Side-chain swaps in a minibinder against LURP-one-related 4

A leucine flanked by a tryptophan and a phenylalanine marked the site on the target, Protein LURP-one-related 4 from Arabidopsis thaliana. It sat in a hydrophobic loop, near a basic strand and a helix rich in glutamate. The binder was a helical protein of 93 residues. All structures and outcomes here were computed predictions, not assay measurements.

Target sequence: MARVFPQAAISSPYMSTERETFTVWMKSLVYQTNGLTVYNSNGEITYRVENYDKCSNEVHIMDLHGNILFTIRKKKLWLFGSWYVYRECGSFTSTEEVKPCARIKRSSIRDGDWEVRDETNEVFWILRFDPKFAFQIIDIHGNIIAQVKPKQSSNGITLGEDVLTLEVKPRVDHSLVVTLVTVYGLIKGIDGEVKQLRDFEEEEVAVGDEIAIEI

Starting binder sequence: SEEEEVDNDLFVLLNNLRSEPEDFRKQFFSILADIAKNGEPVDTAFQRHLDLFKKFGYEVDDDDLEELYDFFRLLSKYSKINPRFYRIIRRFQ

The predicted pose of the binder on its target:
């Protein structure tokens, strides 16, 4: 039976038989860079994320050697936010048009959710945002696939919003999970930009309303 | 409420348009303004938008088209009641 979502058989080094915990350092690099470094439980670098082309909103997920595993692209026509994920997008062959292995779209059903859809446009995972608690990846049955939360010291003290703990369910492709965590970071950055636009507009209206009398 | 959803969606859209080419933005804003101020029929505005996307080589799937159409419909509906929507569009145009 054919699988509905990206198959991890090709990337078997990216799948564990046990629950795996990673530390994610969200780097704030100068000018439009959403960089991430991901460490395994032994403190070893497992993944790096770099913005390859700032003008195209293209982001690459790499292994520790710099091999590109995934490319994230913001859909040009994304009225309400859509993202495409491509497996290894460094050089296209000429055989076929390249299809995304995942499409991420804002959910119309639940505010704050983003649907992860396969190449047949069927939802297989959901990204659930909760800025106060945790970011989760869940399947269509509500089972937790992966969870991200602020990293805490042994005393339960949060280490800062730039350092996160990522837990991944057994037999899940954690390279794809890191890619989706990166999409979450990009979405969160855009939410901040939207807030800035709204604040700017509200400031301008307040000045204008004080002068202009509305009929 | 529907009006609050339109307001939020408008700001998301305006933010997203900031990264698009200037020629695309100007034409898209013109469509929004015609809906919000001039009462352009939603079906006409929607067709203009589809033509604009095709001209610039943008790919659109059916779910995106449904979201866009619903947004245009709600923008048209609530702009008749609240001049704020046209004012916002003009400010970012």
């Amino acid at each position: 039976m054919a699988r509905v979502f990206p198959q991890a058989a090709i990337s078997s080094p990216y799948m564990s038989t046990e629950r795996e915990t990673f530390t994610v350092w969200m780097k704030s690099l100068v000018y439009q860079t959403n960089g991430l470094t991901v460490y395994n439980s032994n403190g070893e670098i497992t993944y790096r994320v770099e913005n390859y082309d700032k003008c195209s909103n293209e982001v690459h997920i790499m292994d520790l050697h710099g091999n590109i595993l995934f490319t994230i692209r913001k859909k040009k026509l994304w009225l309400f936010g859509s993202w495409y994920v491509y497996r290894e997008c460094g050089s296209f062959t000429s055989t076929e048009e390249v299809k995304p292995c995942a499409r991420i779209k804002r959910s119309s059903i639940r505010d704050g959710d983003w649907e992860v859809r396969d190449e047949t446009n069927e939802v297989f995972w959901i990204l659930r945002f909760d800025p106060k608690f945790a970011f989760q990846i869940i399947d269509i049955h509500g089972n937790i696939i992966a969870q991200v939360k602020p990293k805490q010291s042994s005393n339960g003290i949060t280490l800062g919003e730039d350092v996160l703990t990522l837990e991944v369910k057994p037999r899940v492709d954690h390279s794809l999970v890191v890619t989706l965590v990166t999409v979450y970071g990009l979405i969160k950055g855009i939410d901040g930009e939207v807030k800035q636009l709204r604040d700017f507009e509200e400031e301008e209206v307040a000045v204008g309303d004080e002068i202009a009398i509305e009929i | 409420s529907e009006e609050e959803e339109v307001d939020n969606d408008l700001f998301v859209l305006l933010n997203n348009l900031r990264s698009e080419p200037e020629d695309f933005r100007k034409q898209f804003f013109s469509i929004l303004a015609d809906i919000a101020k001039n009462g352009e029929p939603v079906d006409t505005a929607f067709q203009r938008h589809l033509d604009l996307f095709k001209k610039f080589g943008y790919e659109v799937d059916d779910d995106d088209l449904e979201e866009l159409y619903d947004f245009f419909r709600l923008l048209s509906k609530y702009s008749k009641i609240n001049p704020r929507f046209y004012r916002i569009i003009r400010r970012f145009q």

In the starting model, binder residues L13, F28 and L68 surrounded that leucine, L79, while the binder's first and fifth helices lay against the target helix. Each mutant was compared with the parent sequence, meaning the best design up to that point. All swaps were in the binder.

The first mutant was N8F+E20D. N8, in helix 1, had hydrogen-bonded to target R198, and the loop residue E20 had grazed target K76. Predicted binding went down relative to the parent sequence. F8 lay against target F80 and V194, and D20 formed a salt bridge with K76, but the binder shifted and its N15 lost contact with target E193. The new contacts may not have repaid the lost hydrogen bonds.

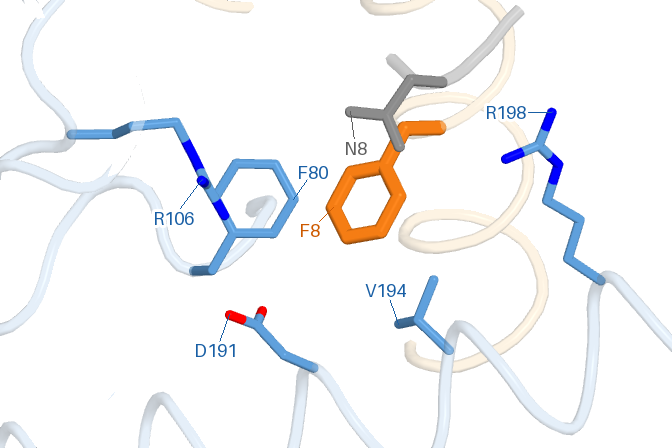
The N8F swap, with the old side chain in gray, the new one in orange, and target residues including F80, V194 and R198 in blue. Here and below, any dashes link polar atoms that lie close in one sampled model; the description keeps to bonds found in a majority of the models.

F11M+N16L altered two helix 1 residues. F11 had rested on target L197, R198 and E201, and N16 had hydrogen-bonded to the backbone of target W78 and L79. Here the prediction was for poorer binding. The model could not place the binder reliably, so the new contacts were unknown. A leucine side chain cannot hydrogen-bond and methionine lacks a flat ring, and either loss could have mattered.

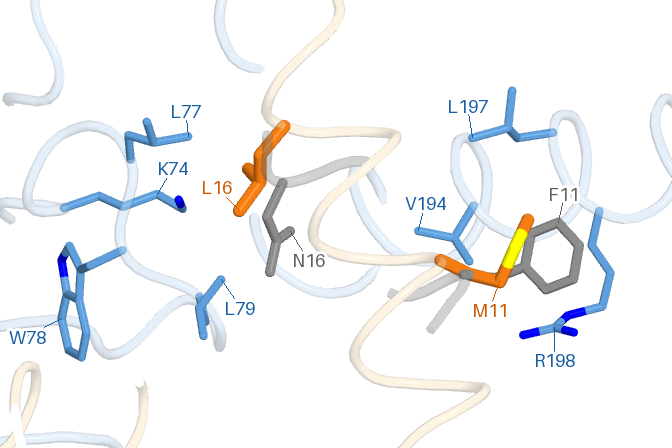
F11M+N16L, with target residues including W78, L79, L197 and R198.

In F11Y+D64M, the ring that lay on target L197, R198 and E201 gained a hydroxyl, and methionine replaced a helix 4 aspartate paired with target K75 and K105. This mutant was predicted to bind less well. Its position on the target was uncertain. Removing an acid from beside the lysines was one plausible cost, but the swaps could not be judged separately.

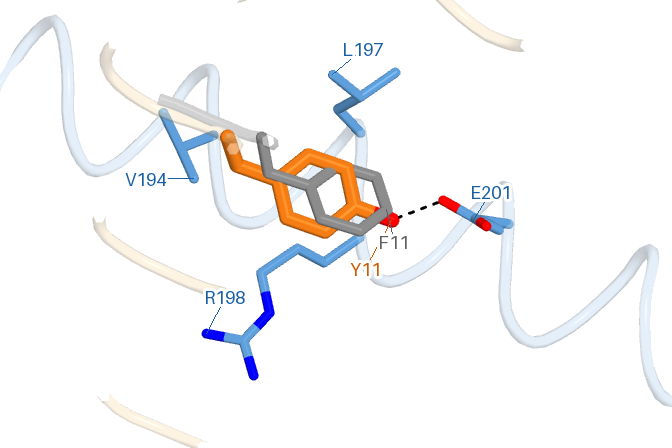
F11Y, with target V194, L197, R198 and E201.

S19D+Y58W+E59S+I88Y changed three loop residues and one in helix 5. S19 had made no lasting contact, Y58 had leaned on target K76 and L77, E59 had brushed K75, and I88 had met E201. The combination appeared to impair modelled binding. No dependable arrangement emerged, leaving no contacts to explain the loss.

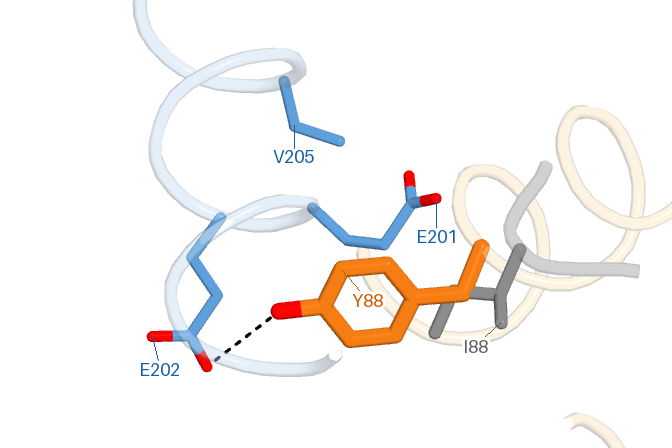
I88Y, with target E201, E202 and V205.

D9W+N16I made two polar positions in helix 1 hydrophobic. D9 had touched target F80 and paired with R106, while N16 had held the backbone of the target loop. Predicted affinity declined. The complex was too uncertain to inspect, but as with F11M+N16L, giving up the backbone hydrogen bonds may have contributed.

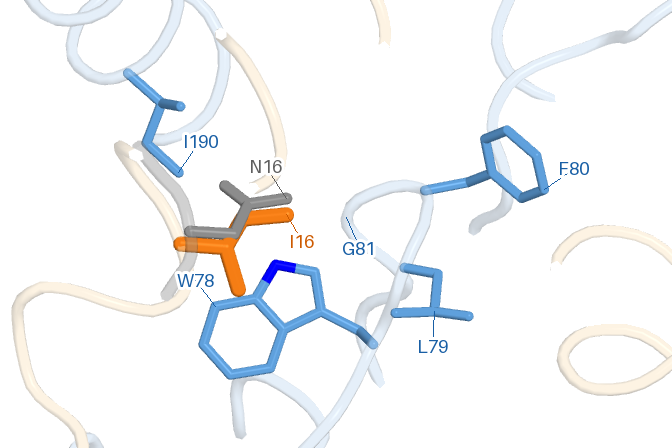
N16I, with target residues including W78, L79 and F80.

I88H changed only the helix 5 isoleucine that lay against target E201. Computed binding fell below that of the parent sequence, and the binder found no well-defined placement. Isoleucine may have suited the hydrocarbon part of the glutamate better than a polar ring did, a reading also consistent with the mutant containing I88Y.

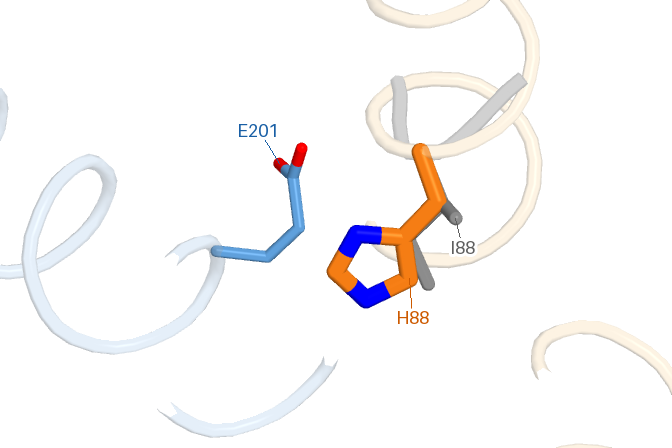
I88H, with target E201.

P83N replaced a helix 5 proline that had only skimmed target E214. In this case, binding was predicted to be about the same. N83 made no persistent contact, and binder D61 traded target K75 for R103. The position was probably too peripheral to matter, and the starting design remained the parent sequence.

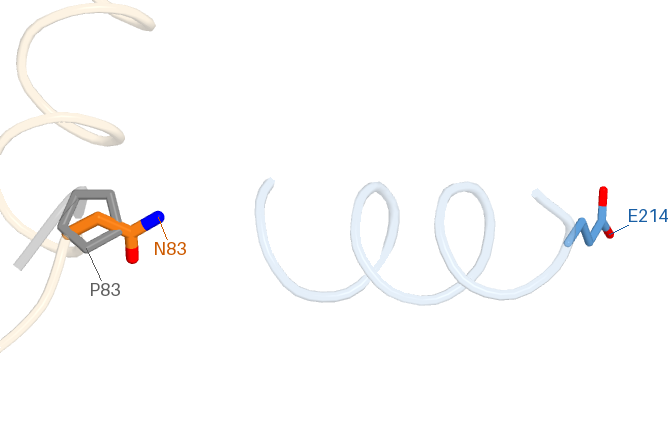
P83N, with target E214.

N8D+N15I removed two amides from helix 1. N8 had hydrogen-bonded to target R198, and N15 to E193 while also touching V194 and L197. The mutant probably bound less well in the model, though the result was not certain. D8 formed a salt bridge with R198, but binder D7 lost its own, and I15 kept the packing without the hydrogen bond. The new charge may simply have displaced an existing one. Neither swap was kept.

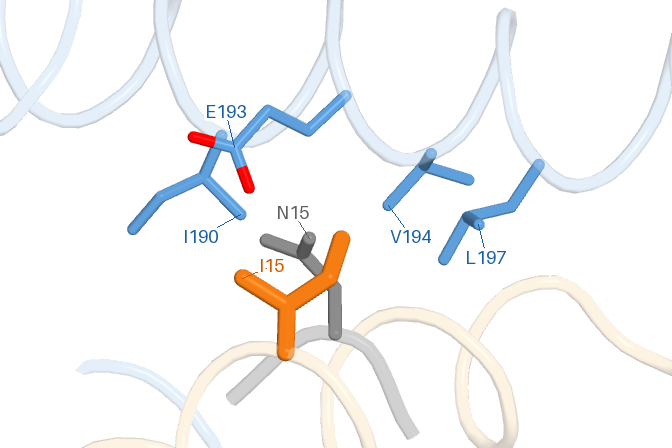
N15I, with target I190, E193, V194 and L197.

L13I moved the branch point of a helix 1 side chain that had contacted target L79. The swap appeared to improve predicted binding and entered the parent sequence. I13 now met target F80, binder L17 took up contact with L79, and binder E67 gained a salt bridge with target R106. Because leucine and isoleucine are the same size, the gain probably came from a better fit of shape against the loop.

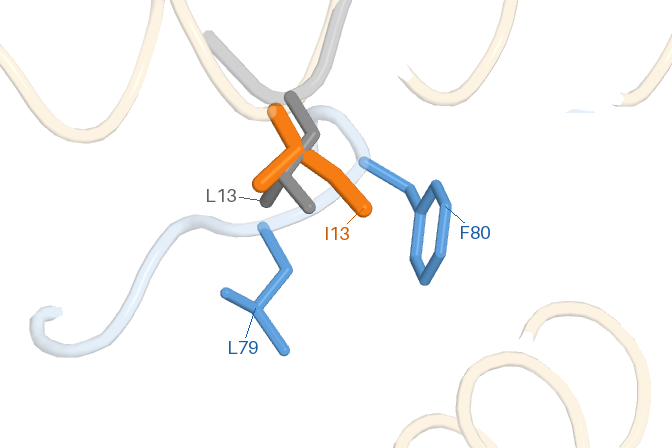
L13I, with target L79 and F80.

L14I+D64E joined two conservative swaps. L14, in helix 1, had scarcely reached target L197, and D64, in helix 4, had paired with target K75. Computed affinity improved, and both swaps were carried forward. I14 remained marginal, whereas E64 lay against target L79 and hydrogen-bonded to the backbone of L79 and F80. Binder D61 also gained a hydrogen bond to target Y84. Glutamate's extra methylene plausibly brought its carboxylate within reach of the loop's amide groups, although neither swap was tested alone.

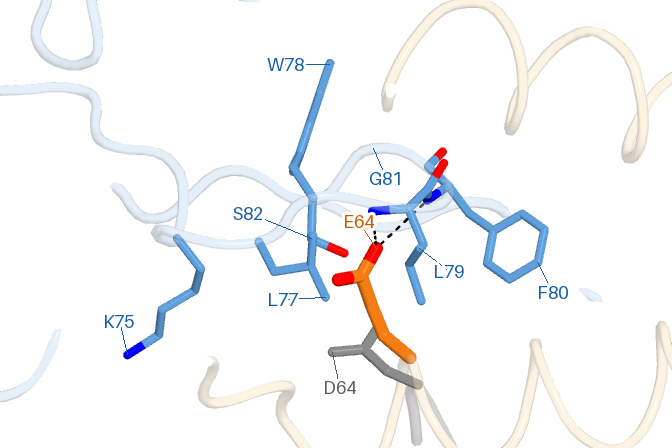
D64E, with target residues including K75, L79, F80 and G81.

N15Y put a large ring in place of the helix 1 asparagine that had bonded to target E193 and touched V194 and L197. Predicted binding was level with the parent sequence, which stayed unchanged. Y15 spread across target I190, E193 and V194 without the hydrogen bond, so broader packing may have roughly offset the lost polar contact.

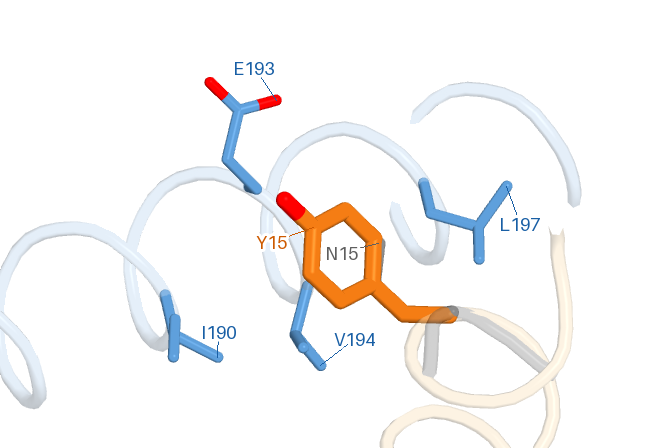
N15Y, with target I190, E193, V194 and L197.

N15Y+S19N again replaced the partner of target E193, this time along with a loop serine that had no regular partner. The model again indicated about the same binding, and the pair was not adopted. Y15 covered the same patch as before, and N19 formed no stable contact, which suggested that position 19 contributed little here.

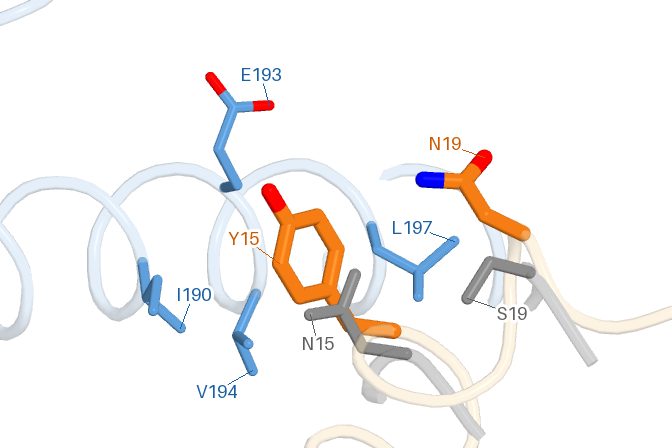
N15Y+S19N, with target I190, E193, V194 and L197.

R84K kept the positive charge of a helix 5 residue that had formed a salt bridge with target E201. The mutant was expected to bind about as well as the parent sequence, which retained arginine. K84 made no consistent contact. The bridge was apparently dispensable, perhaps because other helix 5 arginines lay near the same glutamate.

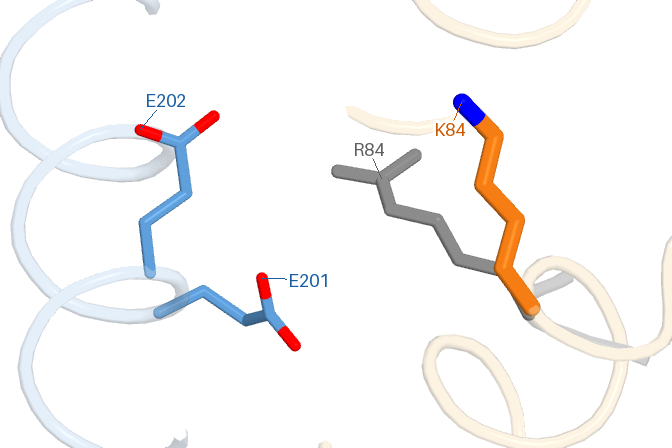
R84K, with target E201 and E202.

F11Y+R90K combined a swap of the helix 1 ring on target L197, R198 and E201 with one at a helix 5 arginine lacking any settled contact. The pair appeared to weaken computed binding. Y11 kept the same neighbors, but binder N8 lost its hydrogen bond to R198 and binder V12 left target V194. Every mutant that altered F11 had fared worse, suggesting a preference for phenylalanine, though each had carried a second swap.

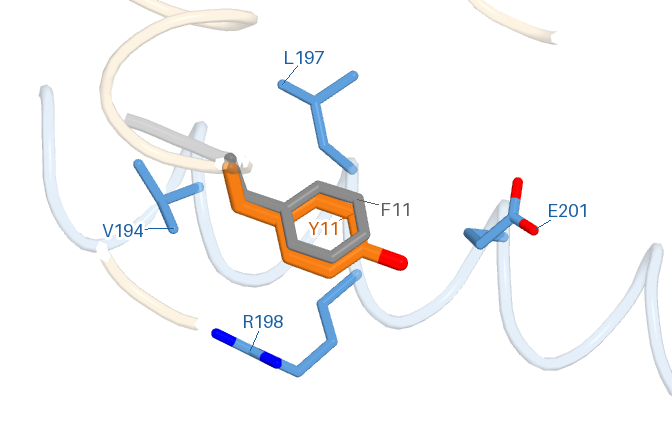
F11Y, with target V194, L197, R198 and E201.

V6A+S19N+F72L+F92R spanned helix 1, a loop, helix 4 and helix 5. Of the old residues, only F92 had consistently touched the target, at L197. Predicted affinity rose, and all four swaps joined the parent sequence. R92 formed a salt bridge with target E201, which binder R84 and R87 released, and the other three new residues made no steady contact. Elsewhere, binder R18 paired with target E193, and the backbone of binder E59 hydrogen-bonded to that of target L77. A positive charge facing the acidic helix was a reasonable explanation, but indirect effects of the other swaps could not be excluded.

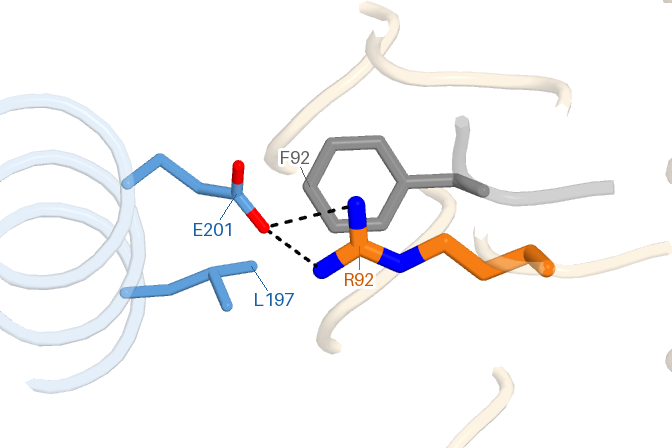
F92R, with target L197 and E201.

D63Y+R87L removed two charges. D63, in helix 4, had paired with target R103 and touched K105, while R87, in helix 5, had lightly met target V205 and G208. Modelled binding went up slightly, and both swaps were kept. Y63 lay against K105 without the bridge to R103, and L87 just reached target D209. An aromatic ring can sit well along a lysine's hydrocarbon chain, but the contacts did not clearly explain the small gain.

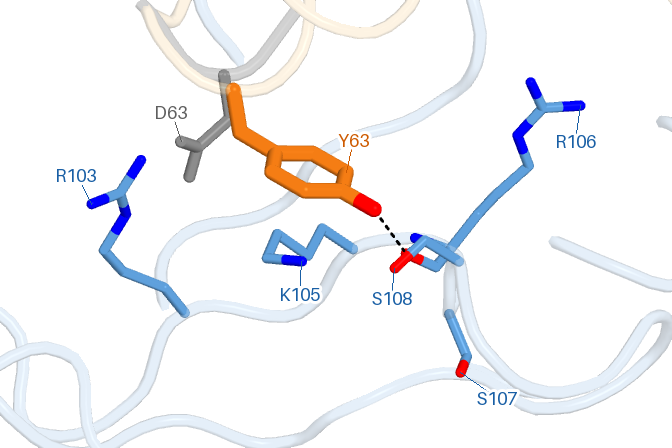
D63Y, with target residues including R103, K105 and R106.

N15Y+R90N replaced the helix 1 asparagine that still bonded to target E193 and touched V194, together with the unengaged arginine in helix 5. This time the prediction was for far weaker binding. Y15 covered target I190, E193 and V194 and even hydrogen-bonded to E193, N90 grazed target I211, and binder D9 lost its salt bridge with target R106. These changes hardly accounted for so large a drop. Since N15Y had been neutral in an earlier parent sequence, the cause could have been R90N, the altered background, or both. Neither swap was retained.

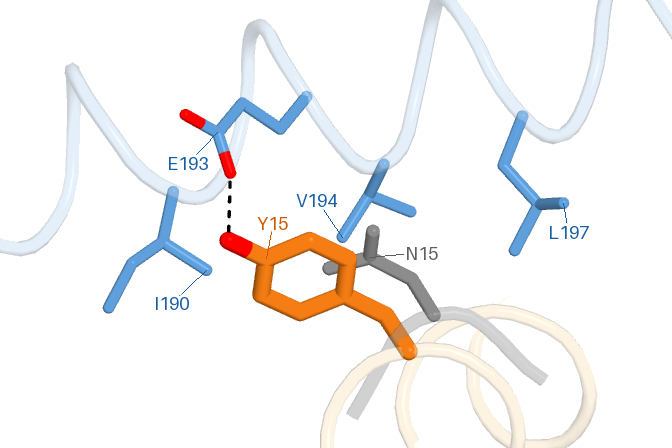
N15Y, with target I190, E193, V194 and L197.

The best design overall was therefore V6A+L13I+L14I+S19N+D63Y+D64E+F72L+R87L+F92R, which was predicted to bind far better than the starting design.

Final binder sequence: SEEEEADNDLFVIINNLRNEPEDFRKQFFSILADIAKNGEPVDTAFQRHLDLFKKFGYEVDDYELEELYDFLRLLSKYSKINPRFYLIIRRRQ

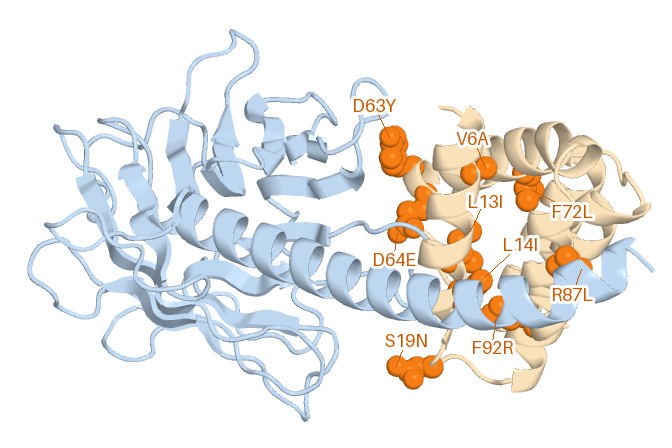
The whole final complex, with the target in pale blue, the binder in pale orange, and side chains that differ from the start as orange spheres.

Taken together, the predictions favored a binder that met the target loop with both hydrophobic packing and backbone hydrogen bonds. Binder V12 and the branched I13 covered target F80, binder F28 and L68 covered L79, and binder L17, F24, F53 and Y58 gathered around L77. The amide of binder N16 and the long acidic side chain of E64 held the loop's backbone. Along the target helix, the favored arrangement placed binder F11 on L197 and R198, with binder N15 and R18 facing E193 and the arginines at 91 and 92 facing E201. Acids at binder positions 9, 61, 62 and 67 complemented target R103 and R106.

The predictions disfavored histidine in place of binder I88. With less certainty, because the swaps came in combinations, they also argued against replacing binder F11 or R90, or putting hydrophobic side chains at binder positions 8, 9, 16 and 64. Extra bulk at binder position 15 brought no predicted benefit in any mutant that carried it.